The target is a META domain-containing protein from Deinococcus. The site is a helical stretch with acidic and hydrophobic side chains, together with nearby strand and loop residues.

Target sequence: MLTLLAALSLLPGPVWSLTRITPAGRESFTLGPRLTPPSLTLSRLALPTGTLGVTGTTGCSPLKGRVTVRGAAVRFTVLNAGTTERCPDHALGLREDFLRLLSGATRSEVRDQTLILSGAAGELVFTRRSAGPRGP

Starting antibody Fv: VH: EVQLVESGGGLVQPGGSLRLSCAASGFTLSDYKMHWVRQAPGKGLEWVASILTRFGRTSYADSVKGRFTISADTSKNTAYLQMNSLRAEDTAVYYCARDMYPSGTYYGLEAMSYWGQGTLVTVSS VL: DIQMTQSPSSLSASVGDRVTITCRASQSIDDYLAWYQQKPGKAPKLLIYSASTLQSGVPSRFSGSRSGTDFTLTISSLQPEDFATYYCQQDLNYPLTFGQGTKVEIK

Binder residues carry H: or L: for the heavy or light chain and are numbered sequentially along each; target residues have no prefix. The helical part of the site comprises D89, H90, L92, G93, L94, E96 and D97. Strand residues I21 and P23 and loop residues R26, E27, F29, R34, L35, T84, C87 and P88 complete it. All structures are computed, and every verdict on binding is a prediction from scoring a modelled interface, not a measurement.

## Candidate 1: H:55

F to Y at position H:55, in CDR-H2, improves the modelled interface. The phenylalanine lies against L92 and E96. Tyrosine keeps the L92 contact and hydrogen-bonds to E96 and the G93 backbone, so the added hydroxyl probably helps by finding polar partners beside a hydrophobic patch. This becomes the working design.

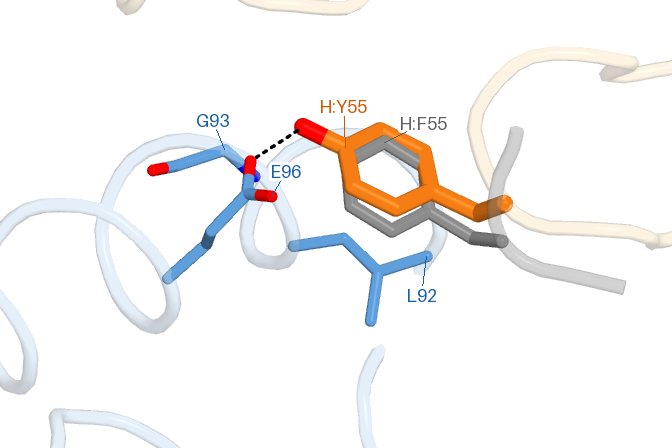
F to Y at H:55 beside L92, G93 and E96, with the old side chain gray, the new one orange and target residues blue. Dashes in these pictures mark polar contacts in a single prediction; some don't hold up in repeat predictions, and the text doesn't count them.

## Candidate 2: H:106

Y to T at position H:106, in CDR-H3, is predicted to be neutral. The tyrosine contacts I21, F29, G93, L94 and D97 and hydrogen-bonds to D97, whereas threonine only grazes R26 and F29. The pose shifts and L:D31 loses its salt bridge to R34, but H:T105 engages R26 and H:Y107 reaches I21. These neighbours may offset the losses. The change is not kept.

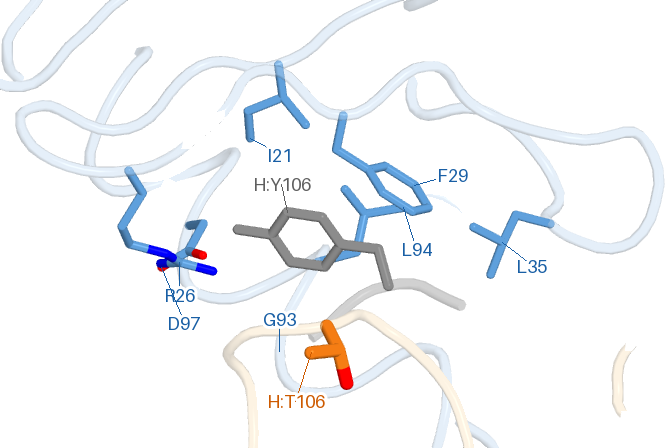
Y to T at H:106, with I21, R26, F29, G93, L94 and D97.

## Candidate 3: H:106

With Y to F at position H:106, computed binding is about level. Lacking the hydroxyl, the ring loses the D97 bond and keeps just a glancing contact with F29. Again the loop seems to compensate: H:T105 rests against R26, while H:Y107 meets I21 and hydrogen-bonds to R26. The working design stands.

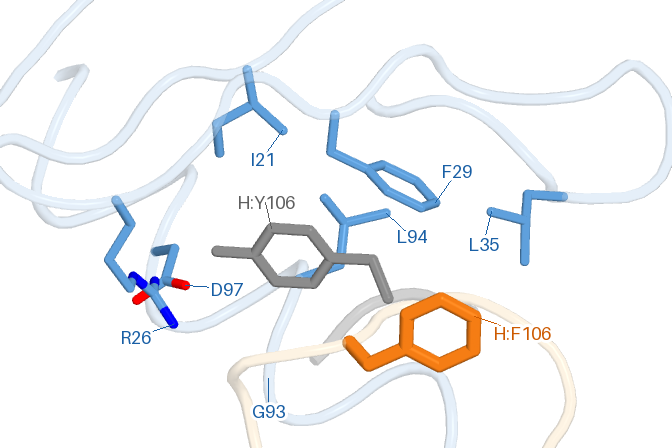
Y to F at H:106, with I21, R26, F29, G93, L94 and D97.

## Candidate 4: L:31 and L:94

D to E at position L:31 and Y to L at position L:94 together give a candidate that is inferior by the score. In CDR-L1, the aspartate forms a salt bridge with R34; in CDR-L3, the tyrosine touches and hydrogen-bonds to D89. Neither replacement holds a stable contact. Glutamate may have the wrong reach despite its matching charge, and leucine has no hydroxyl to offer, but their costs cannot be separated. Both are dropped.

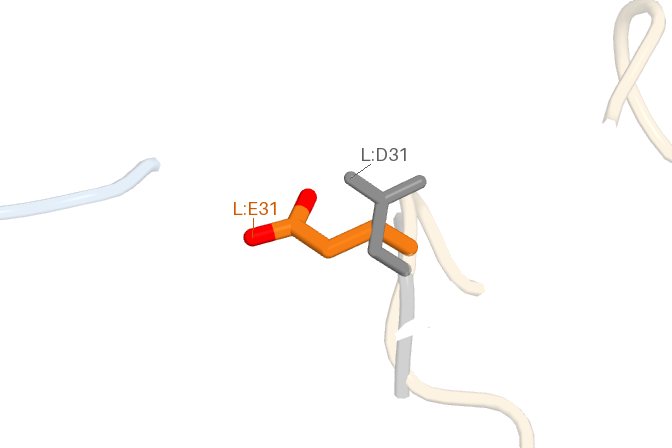
D to E at L:31, with the old binder laid onto the new pose and no target residue near enough to draw.

## Candidate 5: H:55

Y to A at position H:55 sends computed binding sharply down. The binder can no longer be placed reliably, so no new contacts can be read. A methyl group is presumably too small to cover L92, and it cannot replace the hydrogen bonds to G93 and E96. Tyrosine stays.

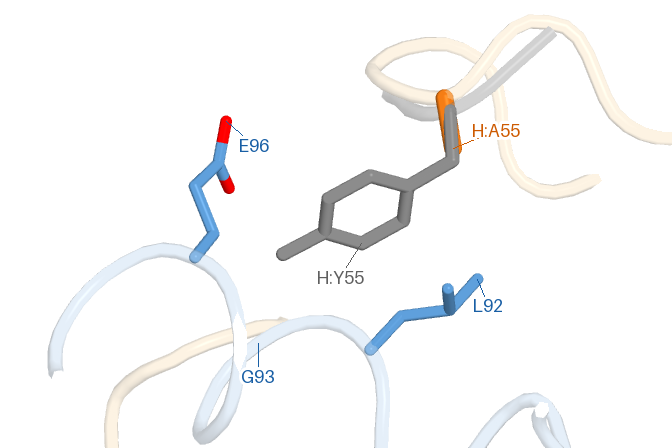
Y to A at H:55, with L92, G93 and E96.

## Candidate 6: L:30

D to S at position L:30, in CDR-L1, is predicted to be beneficial. The aspartate only brushes R34 and the serine has no consistent partner, so direct contacts do not explain the gain. Serine enters the working design.

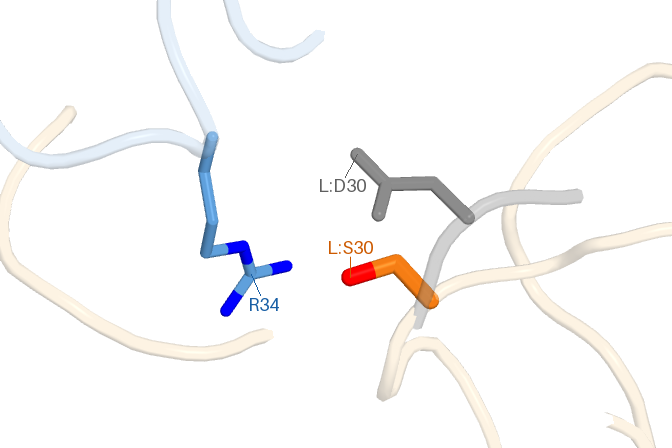
D to S at L:30, with R34.

## Candidate 7: H:55

On changing Y to R at position H:55, the modelled interface deteriorates severely. Tyrosine sits against L92 and bonds to E96, while the arginine variant finds no dependable binding mode. A positive charge might seem a match for E96, but this position appears to need the flat, rigid surface of a ring. The change is discarded.

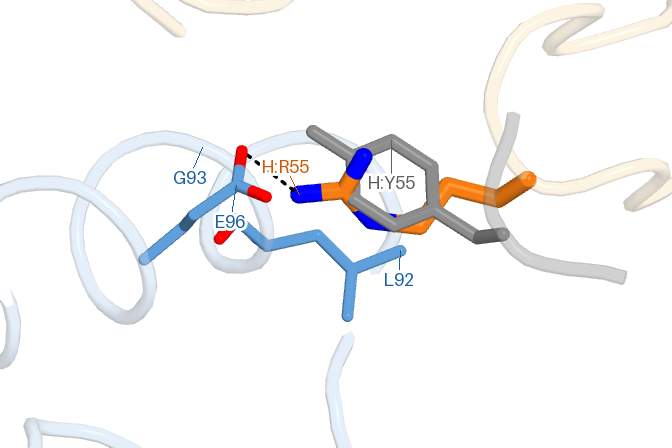
Y to R at H:55, with L92, G93 and E96.

## Candidate 8: H:52 and H:106

L to R at position H:52, combined with Y to D at position H:106, is far inferior by the score. Beforehand, the CDR-H2 leucine rests on D89 and the tyrosine covers the patch around F29 and D97; afterwards, the docking is uncertain. Arginine could crowd H:K33 and H:R57, which already pair with D89, and aspartate could repel D97. Either or both may be responsible, and neither is kept.

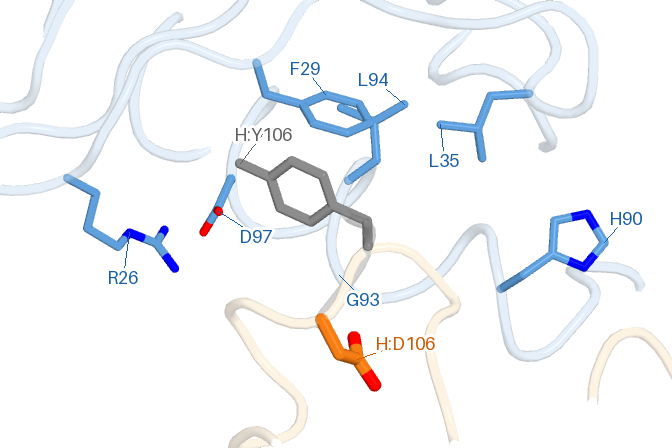
Y to D at H:106, with R26, F29, H90, G93, L94 and D97.

## Candidate 9: L:32

Y to R at position L:32, in CDR-L1, leaves computed binding essentially unchanged. Tyrosine touches R34 and H90 and hydrogen-bonds to H90. Arginine retains only the R34 contact, but a new bond from the H:Y107 backbone to R34 may make up the difference. The working design keeps tyrosine.

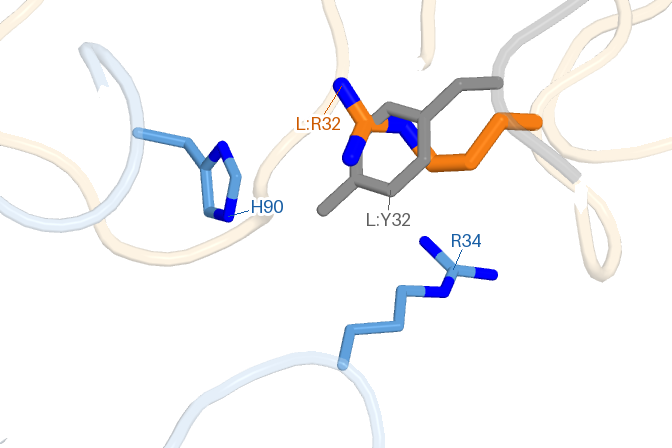
Y to R at L:32, with R34 and H90.

## Candidate 10: H:33

K to N at position H:33, in CDR-H1, is predicted to be strongly deleterious. Lysine lies against D89 and forms a salt bridge with it, and with asparagine the model settles on no trustworthy arrangement. The shorter, neutral side chain likely leaves D89 without an important counter-charge. Lysine is retained.

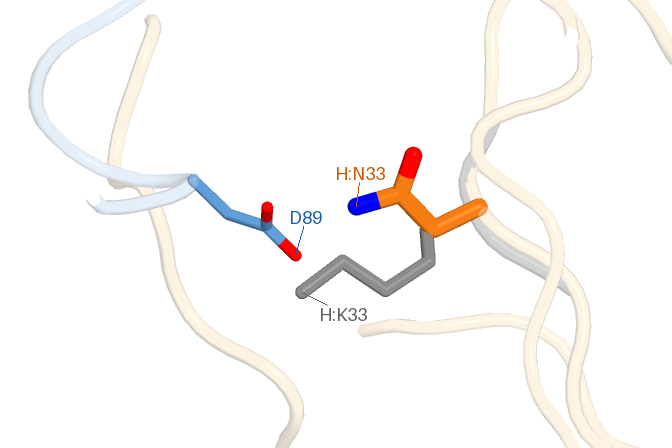
K to N at H:33 near D89, with the variant laid onto the earlier design's pose.

## Candidate 11: H:57

With R to G at position H:57, in CDR-H2, computed binding goes down steeply. Arginine pairs with D89, hydrogen-bonds to the backbone of T84 and C87, and leans on L92. Glycine has no side chain for any of these roles, which plausibly explains why the complex is no longer well defined. The change is set aside.

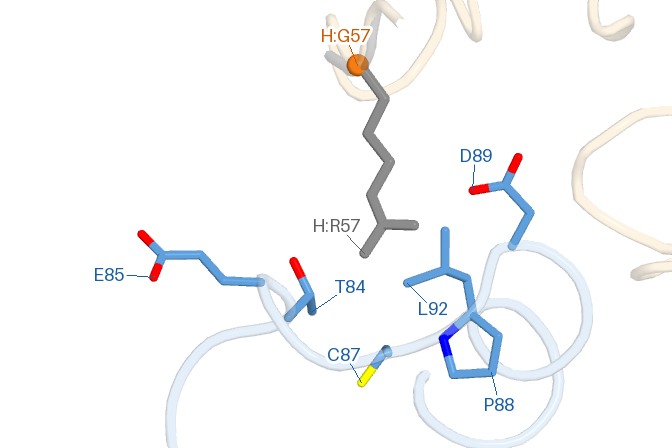
R to G at H:57 near T84, C87, D89 and L92, with the variant laid onto the earlier design's pose.

## Candidate 12: H:57

R to I at position H:57 is far inferior by the score, and no reliable placement emerges. Isoleucine could in principle offer hydrophobic surface to L92, but it supplies neither the salt bridge nor the bonds to the target backbone. Together with the glycine result, this suggests that arginine's charged, hydrogen-donating tip matters. Arginine stays.

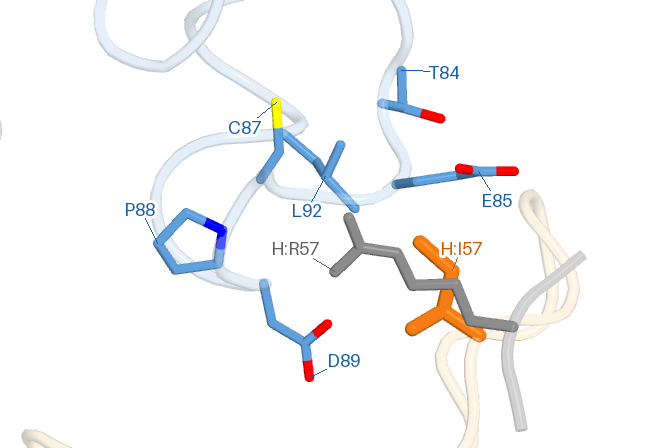
R to I at H:57, with T84, C87, D89 and L92.

## Candidate 13: H:54 and H:106

R to K at position H:54, together with Y to R at position H:106, is superior by the score. In CDR-H2, lysine preserves the salt bridge to E96. H:R106 gives up the tyrosine's broad contacts and only skims E27, while H:Y107 gains contacts with I21 and G93 and a hydrogen bond to R26. The benefit may come from this rearrangement of CDR-H3, though neither change is tested alone. Both join the working design.

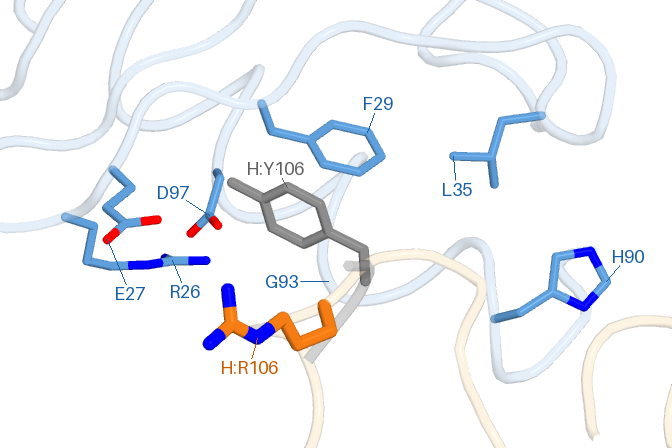
Y to R at H:106, with R26, E27, F29, G93 and D97.

## Candidate 14: H:104

G to H at position H:104, in CDR-H3, is predicted to be deleterious. Glycine makes faint contact with R26, G93 and D97, and histidine bonds to R26 through its backbone. H:G108 gains a backbone bond with H90, but H:E110 no longer rests against that residue. A side chain here may disturb a loop shape that glycine allows. The change is not carried forward.

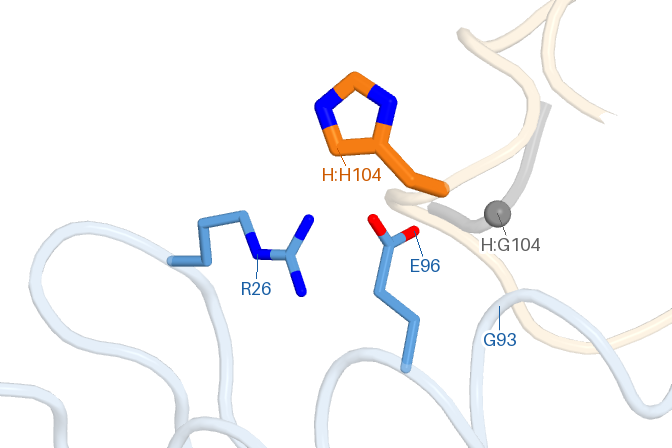
G to H at H:104, with R26, G93 and E96.

## Candidate 15: H:103 and H:104

With S to L at position H:103 and G to H at position H:104, the modelled interface deteriorates. The serine has no lasting contact, and leucine merely grazes D89 and G93. Histidine now lies against G93 and E96 and hydrogen-bonds to E96, D97 and, through its backbone, R26. However, H:E110 loses its packing against H90, as does L:D31 against R34. These losses, or reduced loop freedom, may outweigh the new bonds. Neither change is kept.

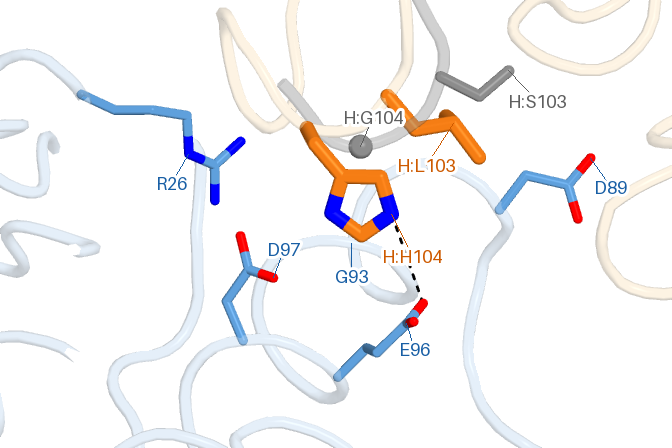
S to L at H:103 and G to H at H:104, with R26, D89, G93, E96 and D97.

## The resulting design

The best design is candidate 13, which carries R to K at H:54, F to Y at H:55, Y to R at H:106 and D to S at L:30. It is far superior to the start by the score, and its interface is predicted with moderate confidence.

Final sequence: VH: EVQLVESGGGLVQPGGSLRLSCAASGFTLSDYKMHWVRQAPGKGLEWVASILTKYGRTSYADSVKGRFTISADTSKNTAYLQMNSLRAEDTAVYYCARDMYPSGTRYGLEAMSYWGQGTLVTVSS VL: DIQMTQSPSSLSASVGDRVTITCRASQSISDYLAWYQQKPGKAPKLLIYSASTLQSGVPSRFSGSRSGTDFTLTISSLQPEDFATYYCQQDLNYPLTFGQGTKVEIK

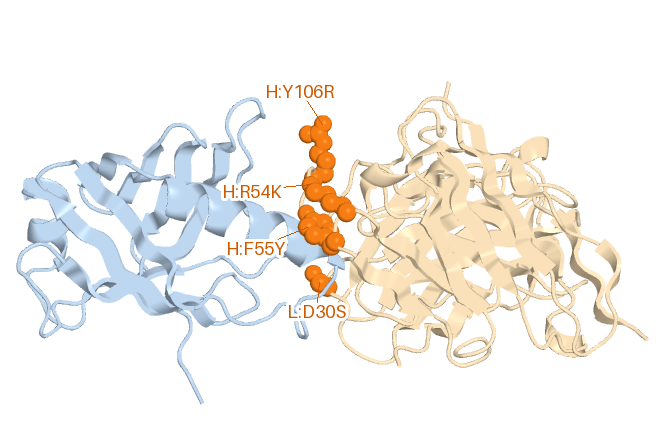
The final complex, with the target pale blue, the binder pale orange and side chains that differ from the start as orange spheres.

## What the predictions favor

The predictions favor long, positive side chains facing the acidic helical residues: H:K33 and H:R57 at D89, and lysine or arginine at H:54 for E96. Beside them, H:55 prefers an aromatic ring over L92, with tyrosine the best of those tried.

The patch around I21, F29, G93, L94 and D97 suits a CDR-H3 tyrosine. H:Y107 fills that role in the final model, which may be why H:106 accepts quite different residues. On the light chain, the models support keeping L:D31 at R34 and L:Y94 at D89, tested only as a pair. They prefer serine to aspartate at L:30 and tolerate tyrosine or arginine at L:32.

The changes to avoid are neutral replacements at H:33 or H:57, loss of the ring at H:55, and arginine at H:52 combined with aspartate at H:106. Glycine is also favored over histidine at H:104, even where histidine adds hydrogen bonds.